# Fitting two helices to an Rpp14/Pop5 protein

A phenylalanine sits on one of this target's helices, offering a broad, oily ring for a binder to lean against. The target is an Rpp14/Pop5 family protein from a Candidatus Bathyarchaeota archaeon, and its partner is a 90-residue minibinder.

Target sequence: MTHPRKRYLLLELDLDPQEPGDQKIMYTRLIKTLKDLFGEFGLAQIELRSIESKGNLMIVRCRRGREHMVRCAALMLAFMDGKPIKVRTLRVSGTLNSLKRFLNKGSI

Starting binder: QEEEEEEEEEEAMEIVARILKRFLRRATEYLEEQEEEGSASEKEIAEFFDNVERLNYSFAKKVFEHPEKFSEEEAERLADEMLKELFGEQ

Computed backbone of the complex, before any changes:
Amino acid sequence: MTHPRKRYLLLELDLDPQEPGDQKIMYTRLIKTLKDLFGEFGLAQIELRSIESKGNLMIVRCRRGREHMVRCAALMLAFMDGKPIKVRTLRVSGTLNSLKRFLNKGSI
Amino acid sequence: QEEEEEEEEEEAMEIVARILKRFLRRATEYLEEQEEEGSASEKEIAEFFDNVERLNYSFAKKVFEHPEKFSEEEAERLADEMLKELFGEQ
């Protein structure tokens, strides 16, 4: 594959540990935010998928060339529950294995 | 009393959402233009986005800490300052 059609993003969410299941809520809010920012047509072009959530980390997948739309939309999550949440994109990759290697290197 | 505080928080949250959506939409448009034209390096794009993250969080935090102080006009002026800082104008 010389031109991967998908990009994986590793997002870090500074979630309140008192609210279990926040990653599912955050993904749903990310969908709503993308629709708010770019419309239903824009959201469809992004082809967003939830891949994996673990602790304060979330891996999502989008269409190549749509990474910045997803990264910017994730910043709107800053107001979840009336409390600022720091959101960062730690890595963008064309393959899921590269992201998992990044996580494994950090855990060692 | 409590109704007034809830109304003020709702108004502030609506103002913040509107301003950040516009700010982030403009930042996204710039990033897409730079990638299409190829005029900015990957490093310059990464630095630009780091600034977007910082300004977005700073604005959100400021409004959240003092929601009663933000009218639409005051928030719009702050948003203009954010855009000037992001794009490097005086």

That phenylalanine is the target's F79. It shares a helix with H68, R71, C72, L75 and M76, flanked by L37 and F38 on one side and by a loop and strand running from G82 to T89 on the other. The binder lays two helices across this surface.

Plausible as they may look, all the structures and binding effects here are predictions, not measurements. Each variant is compared with the reference, the best design so far. Mutations are always in the binder.

## The target's central helix

The first variant combines L20F and E53A. In the starting binder, L20 rests against the target's M76 and F79, and E53 against L75. The pair is expected to weaken binding sharply, and the variant has no reliable placement on the target. Alanine may leave L75 poorly covered, but the effects of the two mutations can't be separated.

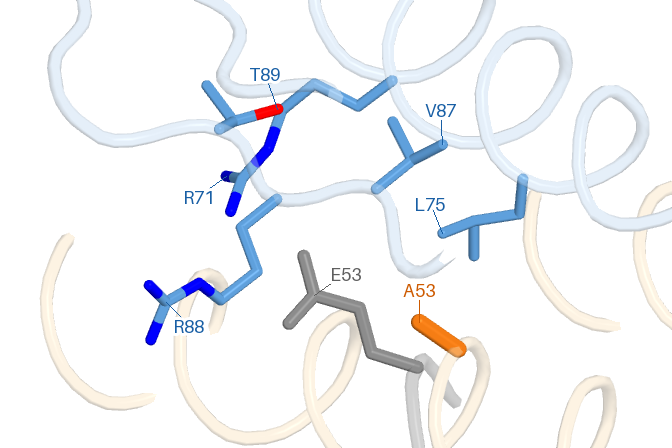
E53A, laid onto the reference pose near the target's R71, L75 and R88, with the old side chain gray, the new one orange and target residues blue. Dashes in these pictures mark polar contacts in a single prediction; the discussion ignores those that don't recur across predictions.

L20F now comes with L31P, which replaces a leucine touching the target's H68. The predicted verdict is a much poorer binder, with an uncertain pose. Proline lacks the backbone NH that a helix uses for hydrogen bonding, so it may disturb helix 1.

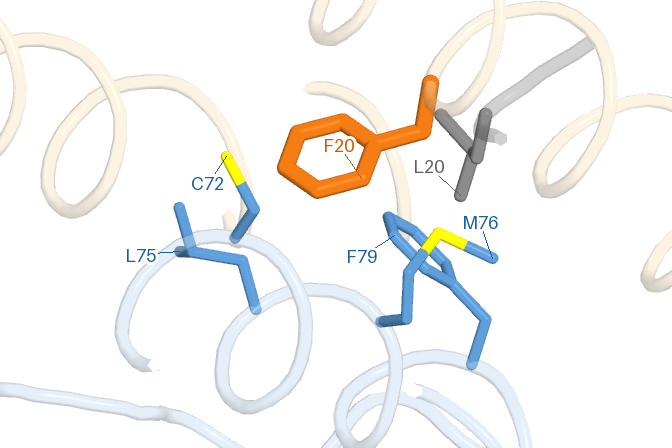
L20F beside the target's C72, L75, M76 and F79.

E35H and F49Q change a glutamate hydrogen-bonded to the target's H68 and a ring lying across R71, C72 and L75. The modelled complex is far weaker than the reference, and its arrangement is unresolved. Polar glutamine is plausibly a poor substitute on that largely nonpolar patch.

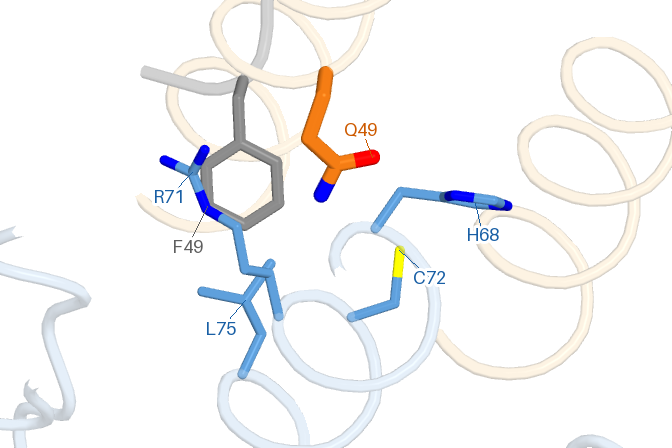
F49Q with the target's H68, R71, C72 and L75.

On helix 2, N56 touches the target's L75 and hydrogen-bonds to its backbone, while A60 meets F79. Put in N56L and A60V, and predicted affinity falls. No dependable pose emerges, though leucine's side chain cannot make that hydrogen bond and valine needs more room than alanine.

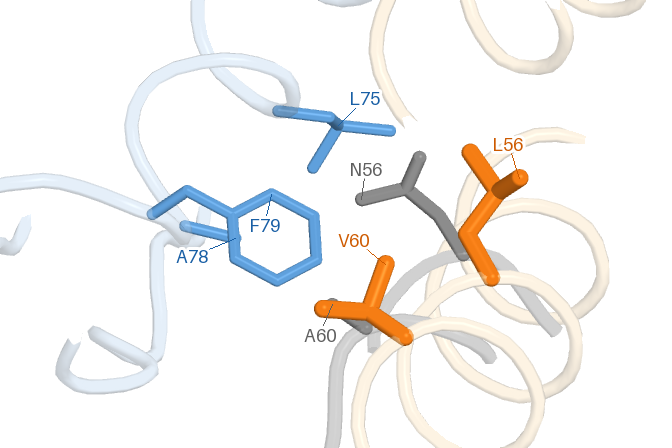
N56L and A60V, laid onto the reference pose by the target's L75, A78 and F79.

## The L37 flank and the middle of the site

The binder's R25 lies against the target's L37 and hydrogen-bonds to the backbone of D36 and L37. R25Y arrives with L31M and F49I, which replace side chains touching H68 and the R71, C72 and L75 patch, respectively. Computed binding goes down. With the pose in doubt, no contact explains the drop.

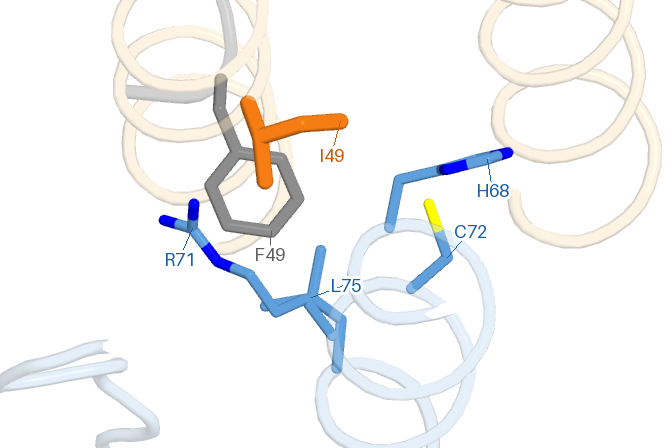
F49I near the target's H68, R71, C72 and L75.

L20P, R25E and N56D alter the residue over the target's M76 and F79, along with those bonded to the backbone at D36, L37 and L75. Together they are expected to weaken binding greatly, and the binder finds no convincing position. Charge may matter: glutamate and aspartate normally cannot donate hydrogen bonds to backbone carbonyls, and the target's D36 is itself negative.

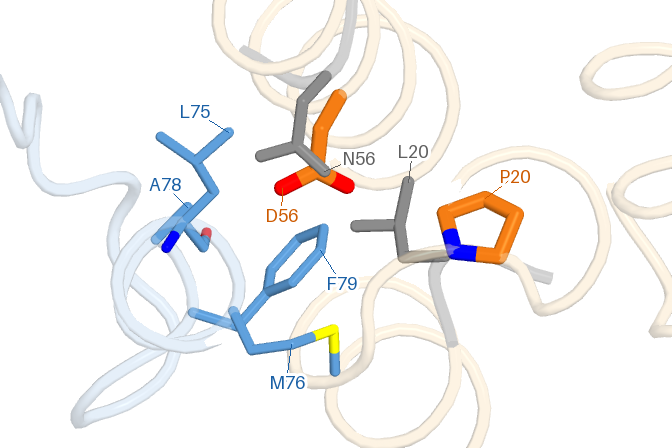
L20P and N56D, laid onto the reference pose near the target's L75, M76 and F79.

Next come L24P, R25Y and E32P. L24 covers the target's C72, L75 and M76, R25 holds the backbone of D36 and L37, and E32 grazes R66 and M69. The prediction is a roughly equivalent binder. The binder's P24 retains L75 and M76, Y25 lies against L37 and M76, and D50 gains a salt bridge to the target's R71. These contacts may compensate, but they don't really explain how a helix tolerates two prolines.

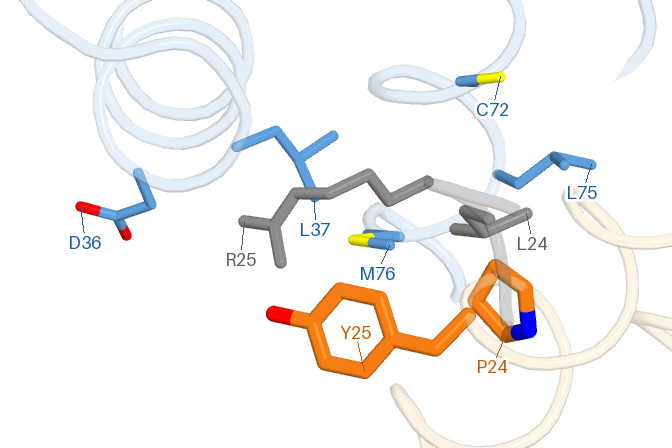
L24P and R25Y among the target's D36, L37, C72, L75 and M76.

M13A, L31Q and N56L replace residues that meet the target's F79, H68 and L75, in that order. This complex is predicted to hold less tightly than the reference. The binder shifts: A13 only brushes F79, Q31 has no lasting partner, and L56 skims C72. The binder's L24 also leaves L75 and M76, so the cost probably extends beyond the mutated positions.

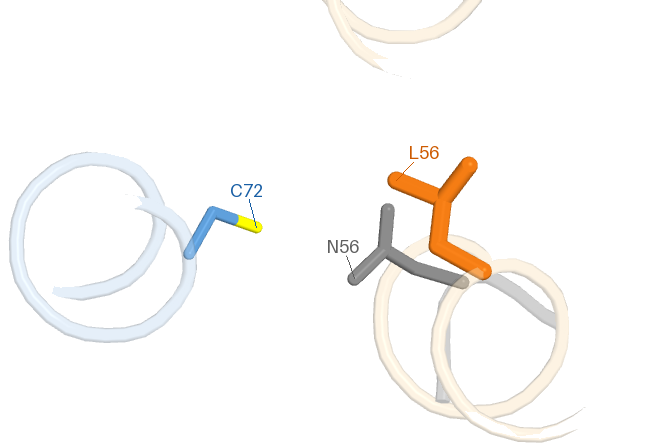
N56L near the target's C72, with the old binder laid onto the new pose.

## Around H68 and R71

R25 bonds to the target's backbone at D36 and L37, I45 grazes H68, and F49 spans R71, C72 and L75. With R25H, I45Y and F49L, computed affinity falls steeply. The pose is too uncertain to interpret, though a bulky tyrosine could crowd the area around H68.

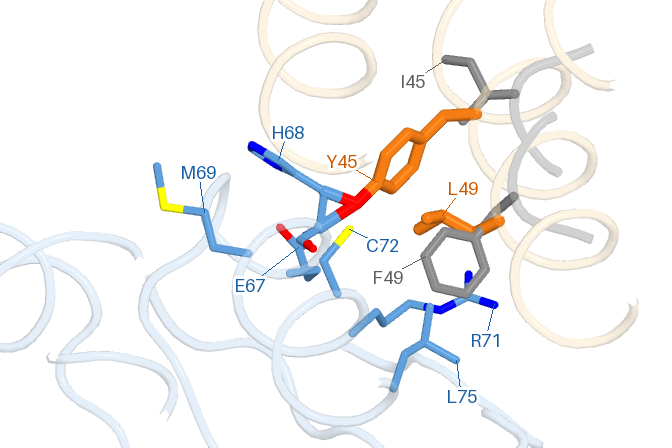
F49L and I45Y along the target's E67, H68, M69, R71, C72 and L75.

T28V changes a residue touching the target's F38 and M69. It comes with E35D, at the hydrogen bond to H68, and F49I, over R71, C72 and L75. Predicted binding goes down. V28 meets F38 and C72, D35 hardly reaches H68, and I49 touches H68 and R71. Branched, compact isoleucine may fill this space less well than phenylalanine, which would also fit its earlier appearance.

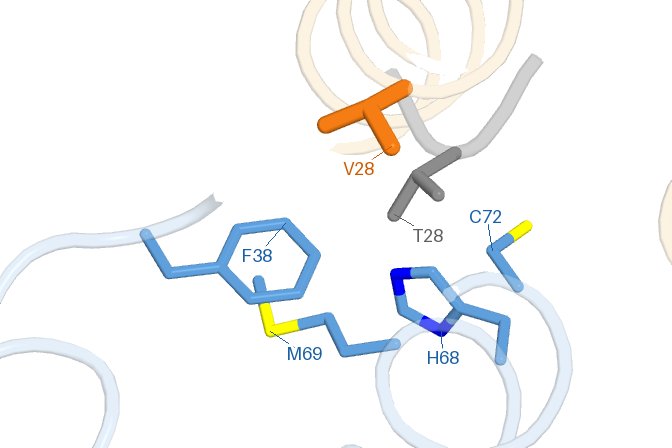
T28V with the target's F38, H68, M69 and C72.

## From the L37 flank to the P84 loop

M13S and K21M replace a methionine on the target's F79 and a lysine lying along L37 and M76. They are expected to weaken binding. M21 keeps those neighbors and adds T33 and D36, while S13 loses steady contact. Uncovering F79 may outweigh the gain, consistent with the M13A variant.

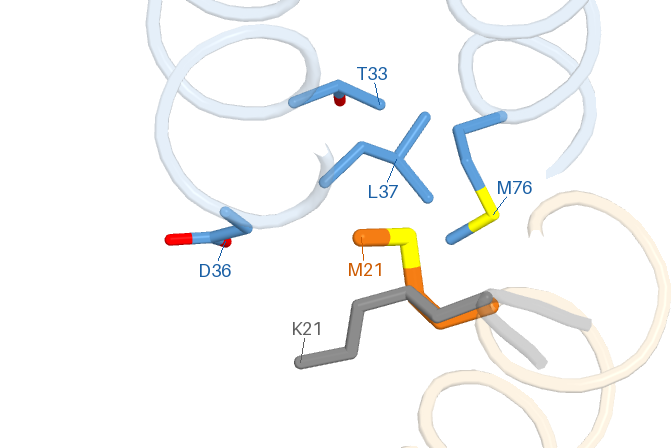
K21M beside the target's T33, D36, L37 and M76.

E53V and Y57M change the residue next to the target's L75 and the ring resting on P84, I85 and K86. The computed verdict is a badly impaired binder with no trustworthy pose. Flexible methionine may not reproduce tyrosine's flat contact with the loop, and valine is both shorter than glutamate and less suited to a helix.

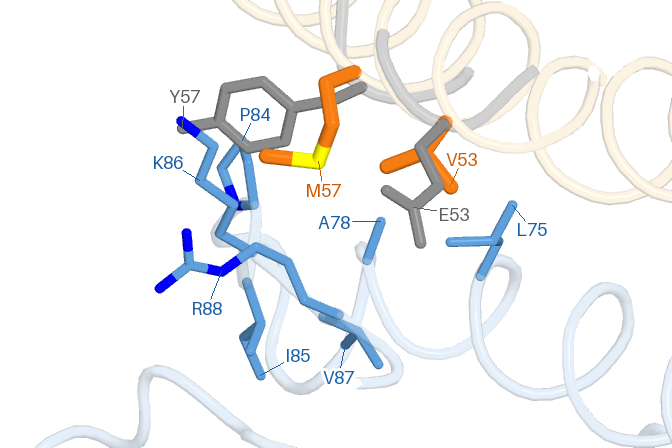
E53V and Y57M, laid onto the reference pose near the target's L75, P84, I85, K86 and R88.

Another variant pairs L20F, over the target's M76 and F79, with E35D, at the hydrogen bond to H68. The modelled complex holds about as tightly as the reference. F20 keeps both of leucine's partners, D35 lets go of H68, and the binder's D50 pairs with R71. A ring can therefore fit at position 20, suggesting that the earlier L20F losses depended on the accompanying mutations.

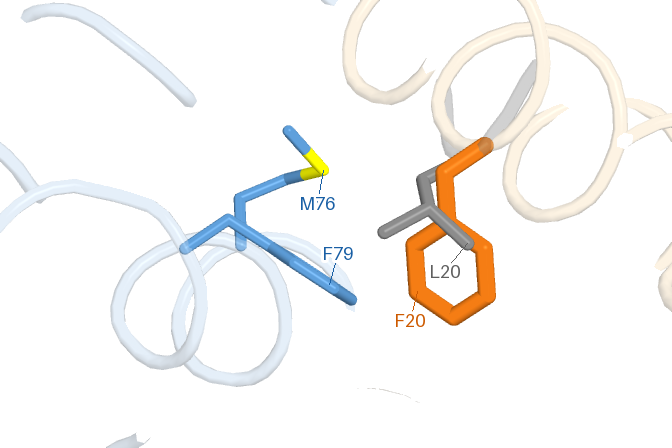
L20F against the target's M76 and F79.

R25Q, F49E and F64M touch three regions of the target: the backbone at D36 and L37, the patch of R71, C72 and L75, and the loop from G82 to P84. Introduce them together and predicted affinity drops, leaving the pose unsettled. Removing two aromatic rings, one of them in exchange for a charge, probably sacrifices nonpolar packing.

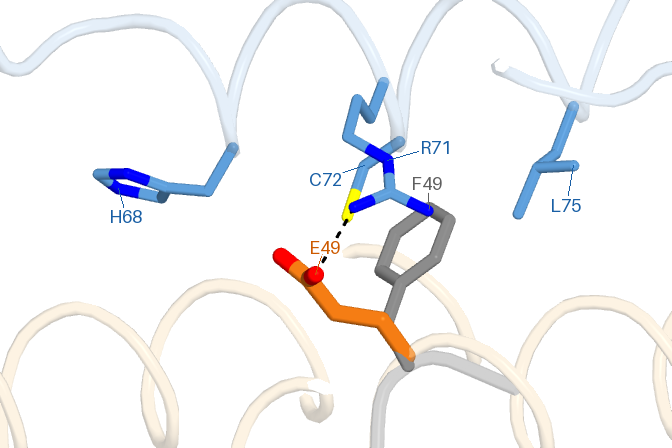
F49E near the target's H68, R71, C72 and L75.

## The surface between F79 and F38

L20A replaces the leucine over the target's M76 and F79, and A46N changes an alanine with no steady partner. Computed binding goes up by a large margin. A20 still touches M76 and F79, while N46 just reaches R71. Elsewhere, the binder's F59 gains F79, E53 gains R88, and F49 trades L75 for H68. A smaller residue at 20 may let the helices settle more snugly, though neither mutation is tested alone. Both carry forward into the new reference.

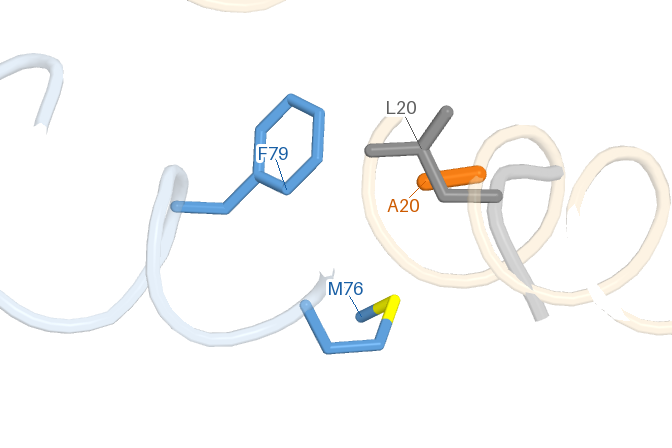
L20A beside the target's M76 and F79.

N56L and A60V return on this background. Here N56 touches the target's L75 and F79 and bonds to the L75 backbone, while A60 nestles among A78, F79 and P84. The pair is expected to weaken binding severely. L56 keeps the packing without the hydrogen bond, and V60 retains only F79. The pattern suggests a close fit that needs a polar group at 56, a small residue at 60, or both.

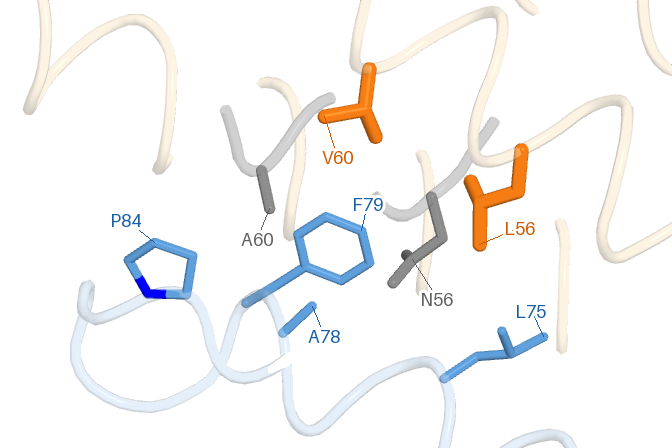
N56L and A60V with the target's L75, A78, F79 and P84.

T28A, L31V and E32S edit helix 1, where T28 meets the target's F38 and M69, L31 touches H68, and E32 brushes M69. The predicted verdict is an improved binder. A28 sits against F38 and C72, V31 stays on H68, and S32 takes over from the binder's E35 in hydrogen-bonding to H68. E35 is no longer close to the target's like-charged E67, and N46 now bonds to R71. Shorter side chains seem to permit a better polar arrangement, and all three join the reference.

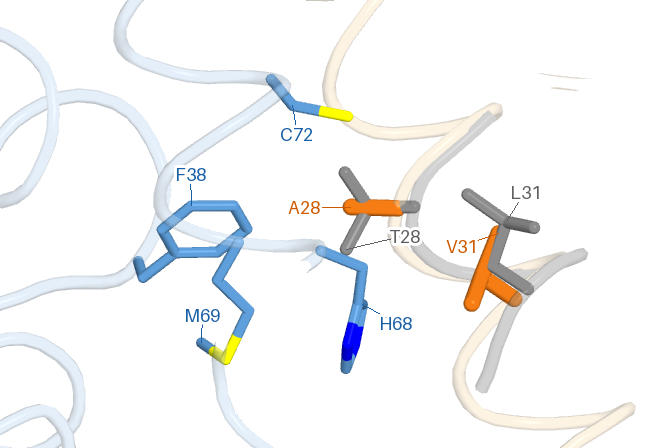
T28A and L31V near the target's F38, H68, M69 and C72.

## R71 and its surroundings

The binder's N46 now hydrogen-bonds to the target's R71. E53 forms a salt bridge with the same arginine, touches L75 and R88, and bonds to the T89 backbone. With N46W and E53W, the modelled complex is much less tight than the reference. W46 spreads over R71, T89, R91 and V92, and W53 covers L75, K86 and R88 and bonds to the V87 backbone. Both polar links to R71 are gone, and the extra surface apparently cannot make up for them.

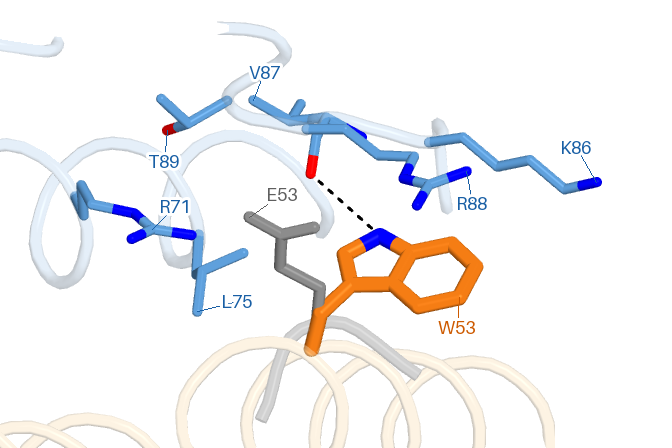
E53W among the target's R71, L75, K86, V87, R88 and T89.

K21F and F49M replace the lysine along the target's L37 and M76 and the ring over H68, R71 and C72. With both in place, predicted affinity holds about level, so the reference stays. F21 adds D36 and M49 keeps the ring's partners, while the binder's R25 loses its hydrogen bonds to the target backbone. Gains and losses may cancel, and long, pliable methionine seems an adequate stand-in for phenylalanine here.

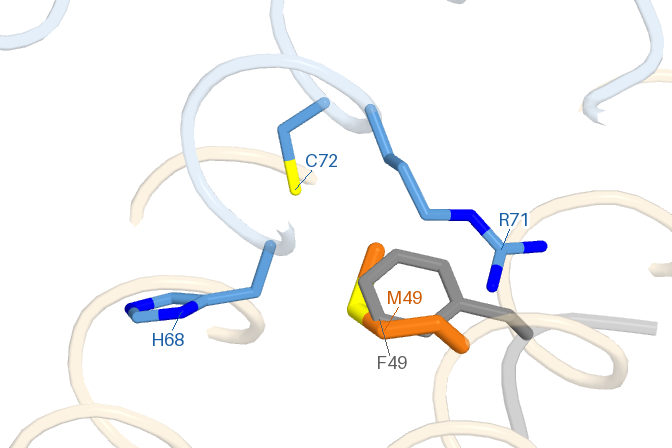
F49M against the target's H68, R71 and C72.

## What the target wants

The best design carries L20A, T28A, L31V, E32S and A46N. It is predicted to bind far better than the starting binder, with a confidently modelled interface.

Final binder: QEEEEEEEEEEAMEIVARIAKRFLRRAAEYVSEQEEEGSASEKEINEFFDNVERLNYSFAKKVFEHPEKFSEEEAERLADEMLKELFGEQ

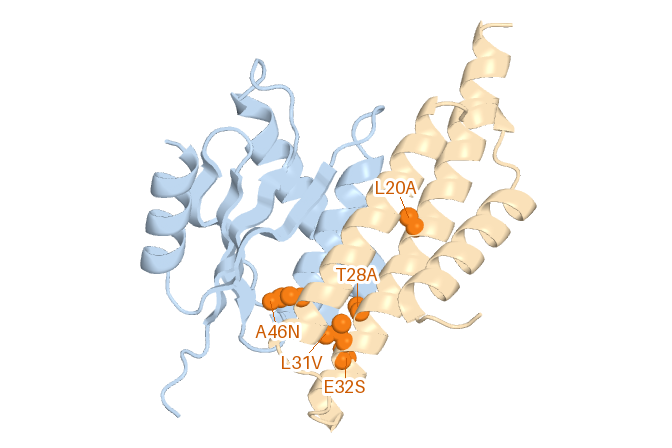
The whole final complex, with the target pale blue, the binder pale orange and side chains that differ from the start as orange spheres.

The predictions favor a close nonpolar fit around the target's M76 and F79, built from the binder's V16, A20, L24, F59, A60 and F64. Small side chains suit positions 20, 28 and 60, although 20 can accommodate a ring. The binder's Y57 and F64 cover the P84 loop, and position 49 appears to want a long or aromatic nonpolar residue, such as methionine or phenylalanine.

Around that core, they favor well-placed polar groups: the binder's S32 for H68, N46 and E53 for R71, and N56 for the L75 backbone. K21 and R25 cover the L37 flank, where aromatic replacements can be tolerated.

They argue against bulky rings at 46 and 53, leucine at 56 with valine at 60, shrinking M13, and polar or branched residues at 49. Prolines in helix 1 are risky, despite one tolerated combination. Because every variant changes several residues, these preferences are inferences from combinations.